A tryptophan beside a cysteine pair: questions for a designed binder

A tryptophan stands next to the Cys-Lys-Pro-Cys motif on this protein, broad, flat, mostly greasy, and in reach of a binder. The protein is the thioredoxin domain-containing protein from Psychroflexus, and motifs of this kind are the familiar redox centre of thioredoxin-like folds. The binder is a small designed protein of 81 residues. Every structure and every outcome discussed here is computed; nobody has measured any of it.

The target's sequence: MDYDEFKPMLQAKDEQTLYVFNFWATWCKPCVEELPYFEKINQRYDNVEVTFVSLDFSTKLNELVIPFANKYKLVSNILLLDDTRSFYWIPDVDENWSGAIPATLIFSKNERAFFEKAFTFEELESEIKNRLP
The binder's starting sequence: MNKNFKKIENATLTDKELGDIEVFDAELVKNEDGKTFAFAVAFHSPKTGKYYPLPTDLTEEELEKYDSMEEVIIAVAKKVQ

Predicted structure:
């Protein structure tokens, strides 16, 4: 999908859901290492919706992304964002984002936080708990 | 443009400013407009310790500044650091 299709998903759809978008790629070792932490959050909190946004090249979807999702038993939402306008859409997601991954956007109707870092589970869970509607 | 830039996978590029950049993938494909190119690079920078996915469009004029895929990668990598 391109950014014009992706951008509308960055708006809260109800007042009781915390949205978590994790930007990752199969070639990004720290991204891959934290994926289970996000799945655990999705399983633990009924009012949290996790979406994994792969930034792999779209040509790698069948070869890398899908097998990776199966290997890690990812059950949360999974998207592939492939848009060559990266110098436009990266700052549009967050003005302070350098484009580096792993990166995580957490938002609800009244909350928004962006993190350009790898999480431990404890760090991730703390940020989620602080922002639950 | 008559330059032929080969796809790069799993290579290390050395730059005096950026150090030894680890490139996981880099591709350059001419767009249907015949005048711009889709360039995509995935790399790790030792300078920042971070991982970068950088898909971008380049004009033919921009590409004429470079003699190789390696030079394009280094130029784009400097924009994010």
């Amino acid at each position: 999908m391109d950014y014009d299709e992706f951008k509308p998903m960055l708006q809260a759809k109800d007042e009781q859901t915390l949205y978590v978008f994790n930007f990752w790629a199969t070639w990004c070792k720290p991204c891959v290492e934290e994926l289970p932490y996000f799945e655990k959050i999705n399983q633990r909190y009924d009012n949290v919706e996790v979406t994994f946004v792969s930034l792999d090249f779209s040509t790698k979807l069948n070869e890398l992304v899908i097998p990776f999702a199966n290997k890690y038993k990812l059950v949360s939402n999974i998207l592939l964002l492939d848009d060559t306008r990266s110098f436009y859409w990266i700052p549009d997601v967050d003005e302070n984002w350098s484009g580096a991954i792993p990166a995580t956007l957490i938002f609800s109707k009244n909350e928004r936080a962006f993190f350009e870092k790898a999480f431990t589970f404890e760090e991730l869970e703390s940020e989620i708990k602080n922002r639950l509607p | 443009m008559n330059k032929n830039f080969k796809k790069i996978e799993n290579a290390t590029l050395t730059d005096k400013e950026l150090g030894d950049i680890e490139v996981f993938d880099a591709e350059l494909v001419k767009n249907e407009d015949g005048k711009t190119f889709a360039f995509a690079v995935a790399f790790h920078s030792p300078k920042t310790g971070k991982y970068y996915p950088l898909p971008t469009d380049l004009t033919e004029e921009e590409l004429e500044k470079y003699d190789s895929m390696e030079e394009v990668i280094i130029a784009v990598a400097k924009k994010v650091q």

The tryptophan is the target's Trp27. In the starting model, the binder's Phe24, Ala42, Tyr51 and Pro53 all lie against it. Nearby, the target's Phe57 offers a second aromatic surface, touched by the binder's Asp25, Glu27, Ala40 and Ala42. Lys60 of the target brings positive charge, paired with the binder's Glu9 and Asp25. Further along, the binder's strand 4 runs past the target's Thr84 and Ser86, and its last helix rests on the target's Phe87. What happens when we change the binder, one step at a time?

Q: Phe24 sits on the binder's strand 2. What does F24L do, trading an aromatic ring for a smaller, branched side chain?

A: F24L is predicted to make no real difference, so the best design so far keeps Phe24. Phe24 rests on the target's Trp27, and Leu24 does too. Around it, the binder's Tyr52 gains contacts with Ser98 and Gly99, while Glu9 loses its salt bridge with Lys60. One plausible reading is that leucine is greasy enough to stand in for the ring here.

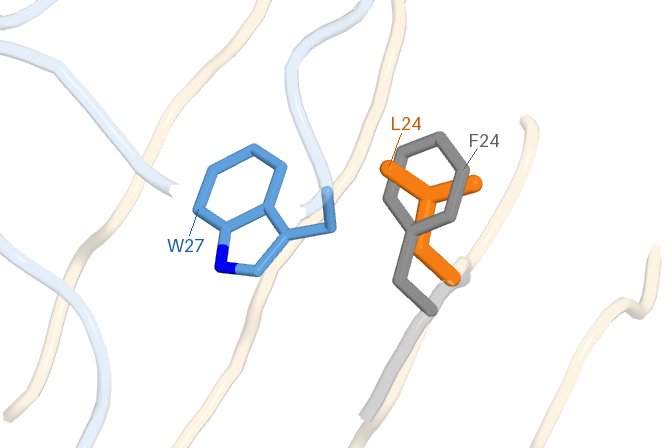
F24L, with the old side chain in gray, the new one in orange and the target's Trp27 in blue. The close-ups each come from a single predicted structure, whose polar contacts are dashed; a bond that most other predictions lack is treated as absent in the text.

Q: Thr56 lies on the binder's strand 4. What follows from T56V, which replaces a hydroxyl with a methyl group?

A: T56V is expected to help, and this mutant becomes the best design so far. Thr56 only grazes the target's Thr84, Ser86 and Phe87, whereas Val56 settles against Phe87. Valine is the more hydrophobic of the two, which probably suits an aromatic neighbour better. The binder's Glu27 also picks up a hydrogen bond to Thr59.

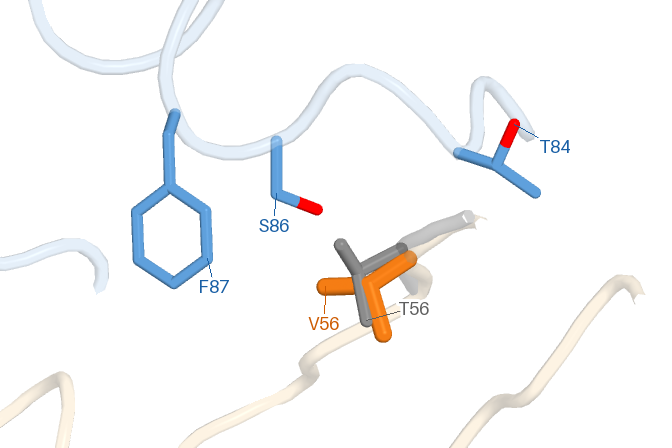
T56V, shown with the target's Thr84, Ser86 and Phe87.

Q: With Val56 in place, how much side chain does this position need? Try V56A.

A: A predicted loss, so Val56 stays. Ala56 forms a backbone-to-backbone hydrogen bond with the target's Thr84, but the contact with Phe87 disappears. Alanine is probably too short to cover that ring. Elsewhere, Glu27 loses its hydrogen bond to Thr59.

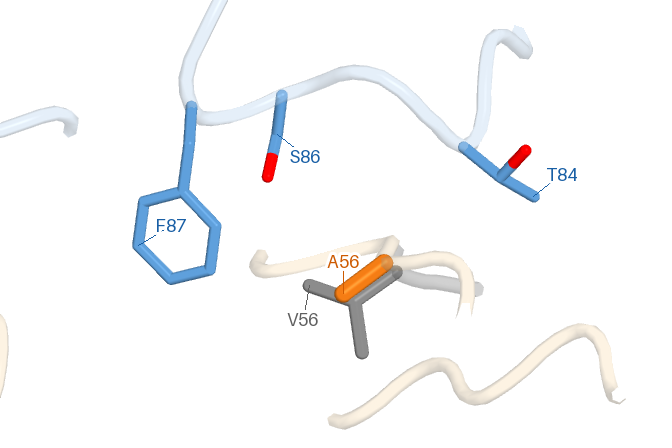
V56A, shown with the target's Thr84, Ser86 and Phe87.

Q: Two mutations now arrive together: A26L on strand 2 and V80T on the binder's last helix. How does the double mutant fare?

A: It is expected to hurt, and neither mutation is kept. Residue 26 makes only a glancing contact with the target's Phe57, as alanine or as leucine. Val80 lightly touches Phe87 and Ser98, while Thr80 has no lasting contact with the target. Swapping a greasy group for a polar one near Phe87 may contribute, but the pair cannot be separated. The Glu9 salt bridge with Lys60 is lost as well.

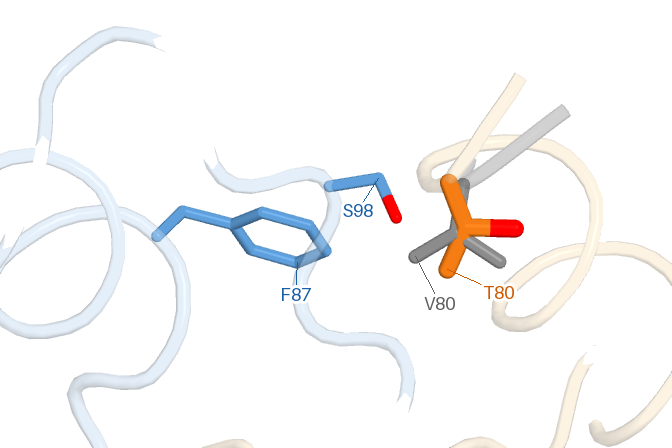
V80T, shown with the target's Phe87 and Ser98.

Q: The best design so far has changed since F24L was first tried. What does F24L do beside Val56?

A: This time it is a predicted loss, and Phe24 remains. Leu24 still lies against the target's Trp27, just as Phe24 does. The differences are elsewhere: Glu9 loses its salt bridge with Lys60, Ala42 its contact with Phe57, and Pro55 its contact with Asp83. Leucine may simply be a borderline substitute for the ring, tolerable in one setting and costly in another.

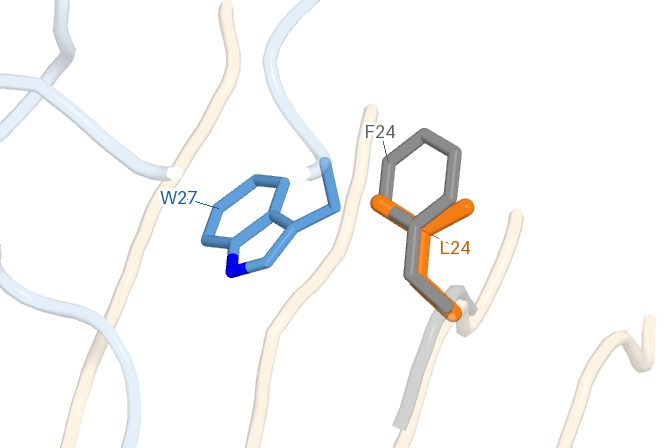
F24L on the later design, shown with the target's Trp27.

Q: Ala42, on strand 3, touches both of the target's aromatic surfaces. What happens if A42M gives it a long, flexible side chain?

A: The mutant is expected to hurt, so alanine is retained. Met42 reaches Trp27 and Phe57, but so did Ala42, and no new partner appears there. Meanwhile Glu9 loses its salt bridge with Lys60 and Glu27 its hydrogen bond to Thr59. The extra bulk may be more than this spot accommodates easily.

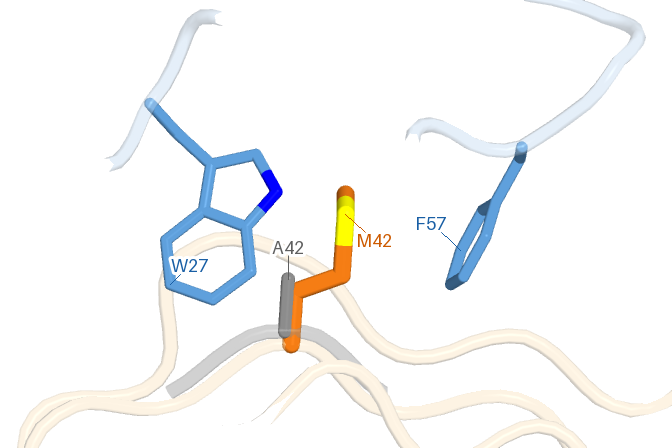
A42M, shown with the target's Trp27 and Phe57.

Q: Next comes a pair, L54E on strand 4 and K79I on the last helix. One adds a negative charge and the other removes a positive one. What is the result?

A: A predicted loss for the double mutant; Leu54 and Lys79 stay. On paper the contacts look healthy. Glu54 gains a hydrogen bond to the target's Ser86, which Leu54 only brushed, and residue 79 rests on Phe87 before and after. These contacts do not explain the result, and nothing here says which mutation is responsible.

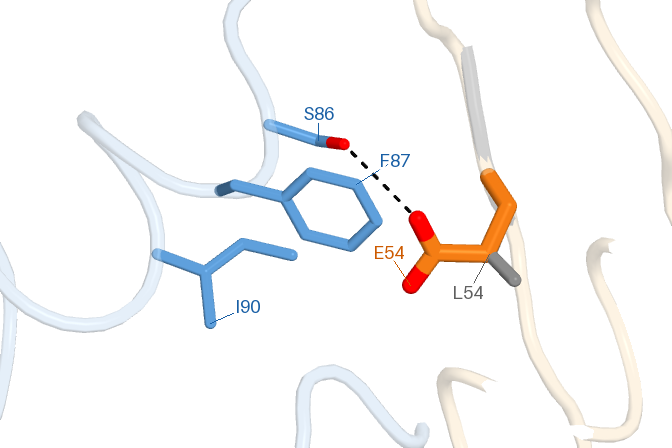
L54E, shown with the target's Ser86, Phe87 and Ile90.

Q: Glu27 sits on strand 2, in the neighbourhood of the target's Lys60. What does E27K do when it reverses the charge?

A: It is expected to hurt badly, and Glu27 stays. Glu27 lies on Phe57 and hydrogen-bonds to Thr59. Lys27 keeps the first contact, loses the second, and gains a salt bridge with the target's Asp82. That new pair is evidently not enough in the model, perhaps because a positive charge is unwelcome near Lys60. Asp57 of the binder also loses its hydrogen bond to Thr84.

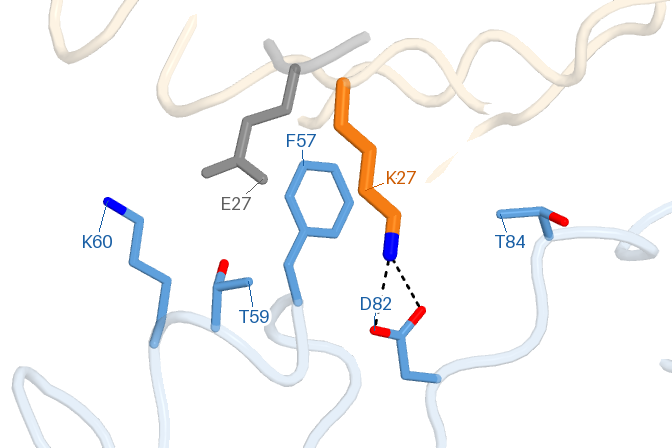
E27K, shown with the target's Phe57, Thr59, Lys60, Asp82 and Thr84.

Q: Phe43 is on strand 3, at the margin of the interface. Does F43H, a smaller and more polar ring, matter there?

A: Yes: it is a predicted loss, and Phe43 remains. Phe43 scarcely meets the target's Trp27, and His43 does no better, so direct contact offers little explanation. The binder's Glu9 does lose its salt bridge with Lys60. Phe43 may matter more to the binder's own packing than to the target, though the contacts cannot show that.

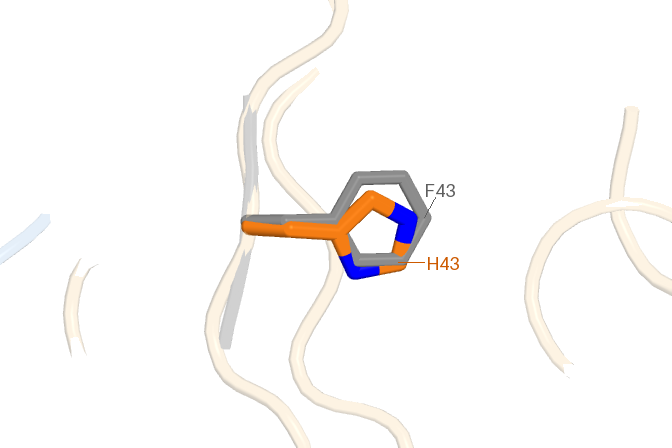
F43H, with no target residue close enough to be drawn.

Q: What if E27Q, which removes a charge but keeps the size, is combined with P53Y, which puts a large aromatic residue on strand 4?

A: The double mutant is expected to hurt badly, so both original residues stay. Gln27 keeps Phe57 but drops the hydrogen bond to Thr59. Pro53 lies against Trp27, Leu55 and Ile101; Tyr53 holds the first two, adds Phe57 and Trp89, and makes a backbone-to-backbone hydrogen bond with Gly99, but loses Ile101. Asp25 also loses its salt bridge with Lys60. Less negative charge near Lys60 is a possible cause, though the two mutations cannot be told apart.

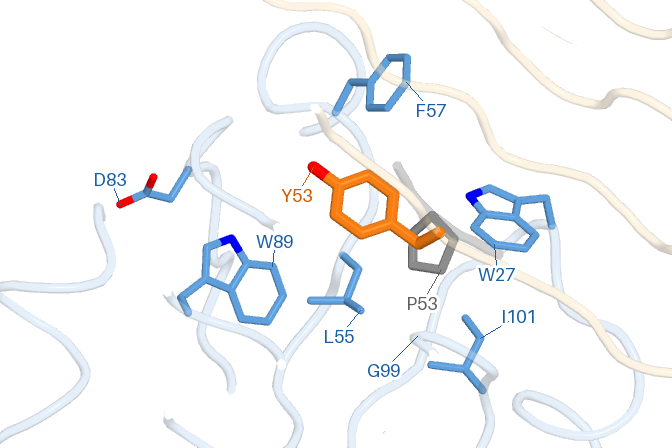
P53Y, shown with the target's Trp27, Leu55, Phe57, Asp83, Trp89, Gly99 and Ile101.

Q: Another pair: E9Y on strand 1 and F24V on strand 2. What becomes of the design when both change?

A: A predicted loss, and neither is adopted. Glu9 forms a salt bridge with the target's Lys60, while Tyr9 finds no stable partner on the target. Val24 still touches Trp27, as Phe24 does. Losing a negative charge opposite a lysine is a reasonable suspect, but the smaller side chain at 24 could share the blame.

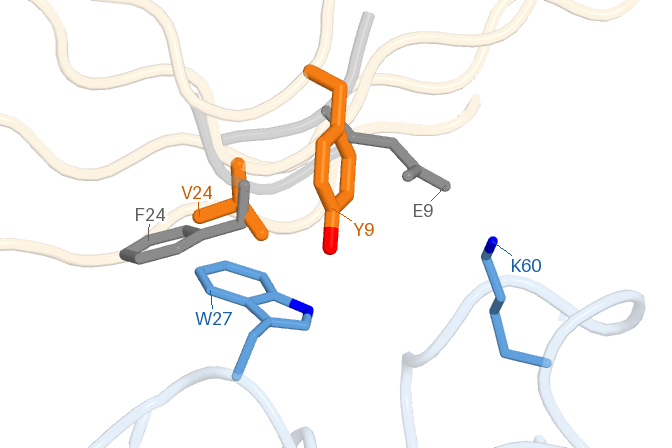
F24V and E9Y, shown with the target's Trp27 and Lys60.

Q: Pro55 lies on strand 4, next to Val56. What does P55G do by removing the side chain altogether?

A: It is expected to help, and the mutant becomes the best design so far, now carrying Gly55 and Val56. Pro55 touches the target's Asp83 and Thr84, and its backbone hydrogen-bonds to Ser86. Gly55 gives up the two side-chain contacts but keeps the backbone bond. Val56 gains a backbone-to-backbone hydrogen bond with Thr84. Perhaps the smaller residue lets the strand settle more comfortably.

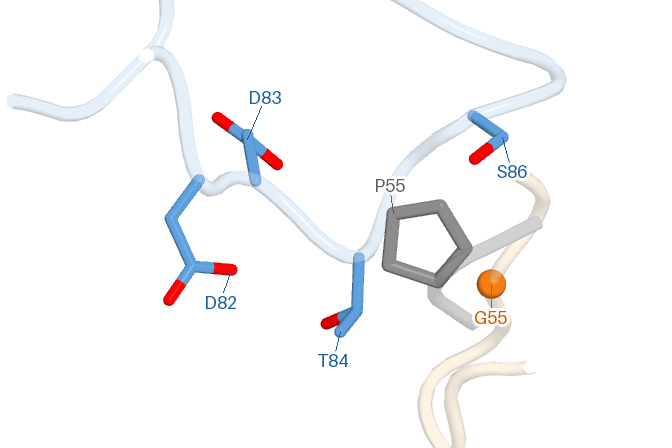
P55G, shown with the target's Asp82, Asp83, Thr84 and Ser86.

Q: Pro53 changed earlier only in company. What does P53L do on its own?

A: It is a predicted loss, and proline stays. Leu53 still rests on the target's Trp27 and Leu55 and adds Phe57, but the contact with Ile101 goes. Tyr53 lost that same contact. Both replacements are larger and more flexible than proline, which may be what this position tolerates poorly.

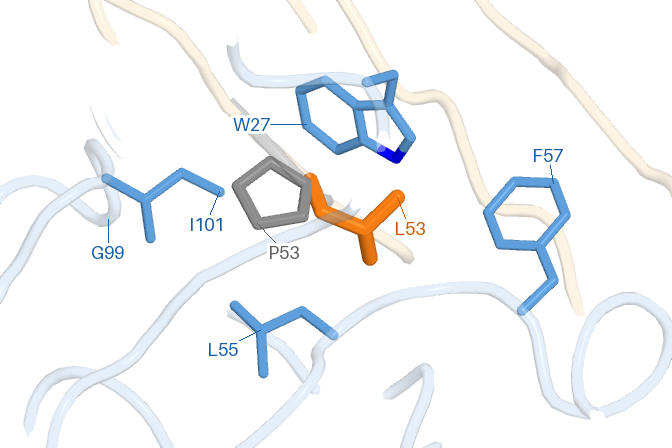
P53L, shown with the target's Trp27, Leu55, Phe57, Gly99 and Ile101.

Q: F43H returns, this time with D57E, which lengthens an acidic side chain on strand 4. How does this pair do?

A: The double mutant is expected to hurt, so Phe43 and Asp57 stay. Glu57 hydrogen-bonds to the target's Thr84 just as Asp57 does, and residue 43 barely meets Trp27 in either form. The contacts leave the loss unexplained. F43H also lost alone, so D57E cannot be judged from this result.

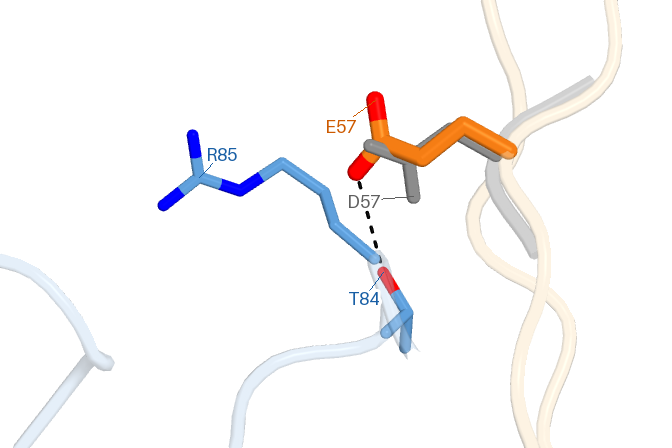
D57E, shown with the target's Thr84 and Arg85.

Q: Tyr51, on strand 4, reaches the target's Trp27 and the start of its cysteine motif. What does Y51H change?

A: Nothing much is expected to change, and the best design so far keeps tyrosine. Both residues lie against Trp27, Cys28 and Pro30, and both make a backbone-to-backbone hydrogen bond with Ile101. Histidine is also a flat aromatic ring, which probably lets it fill the same role.

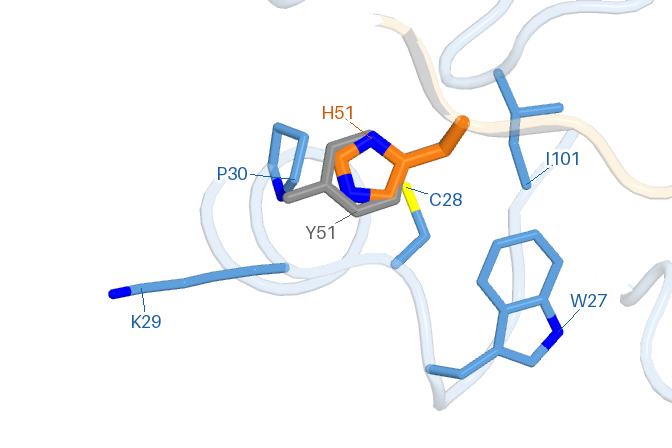
Y51H, shown with the target's Trp27, Cys28, Lys29, Pro30 and Ile101.

Q: What if Y51H is joined by A40R, which puts a long, positively charged side chain on strand 3?

A: The double mutant is a predicted gain and becomes the best design so far. His51 makes the same contacts as Tyr51. Ala40 touches only the target's Phe57; Arg40 keeps that contact, reaches Asp82 and Thr84, and forms a salt bridge with Asp82. Since Y51H alone changed little, the opposite charges at 40 and 82 are the likelier source, although A40R is never tried alone.

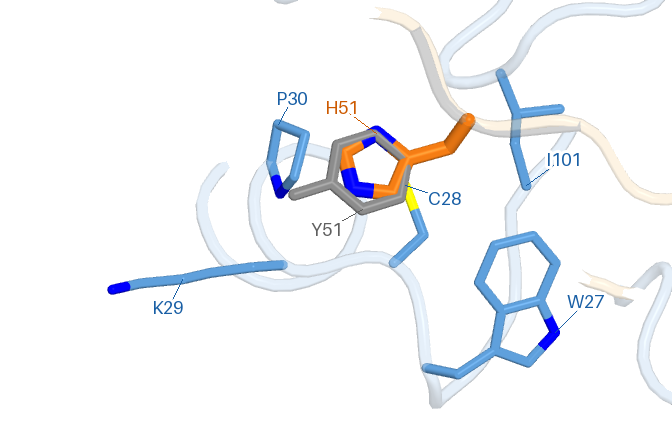
Y51H in the double mutant, shown with the target's Trp27, Cys28, Lys29, Pro30 and Ile101.

That last mutant is the best design overall. It differs from the start by A40R, Y51H, P55G and T56V, and is predicted to be far better, with a confidently modelled interface.

The final binder's sequence: MNKNFKKIENATLTDKELGDIEVFDAELVKNEDGKTFAFRVAFHSPKTGKHYPLGVDLTEEELEKYDSMEEVIIAVAKKVQ

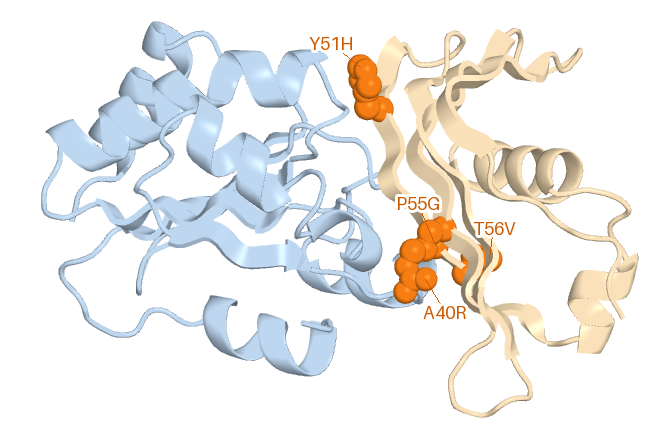
The whole final complex, with the target in pale blue, the binder in pale orange and the side chains that differ from the start as orange spheres.

So what does this target want from a binder? Around Trp27, the predictions favor a flat or compact surface: an aromatic ring at 51, where tyrosine and histidine come out about even; proline at 53; alanine rather than methionine at 42; and preferably phenylalanine at 24, where leucine gave mixed results. Phe43 is also worth keeping, although its contacts do not say why.

Near Lys60, they favor negative charge. Lysine at 27 is the clearest thing to avoid, and glutamine there fared badly in company with another mutation. Glu9 looks useful for the same reason, though it was changed only as part of a pair. Near Asp82, positive charge appears welcome, but its position matters: arginine at 40 came with a gain, while lysine at 27 did not.

Along strand 4, the predictions favor glycine over proline at 55 and valine at 56, greasy enough for Phe87 and long enough to reach it. The pairs at 26 and 80, and at 54 and 79, both lost without showing which member was at fault, so those positions call for caution rather than a rule. A wider lesson is that new contacts alone are a poor guide: several mutants gained them and were still predicted to be worse.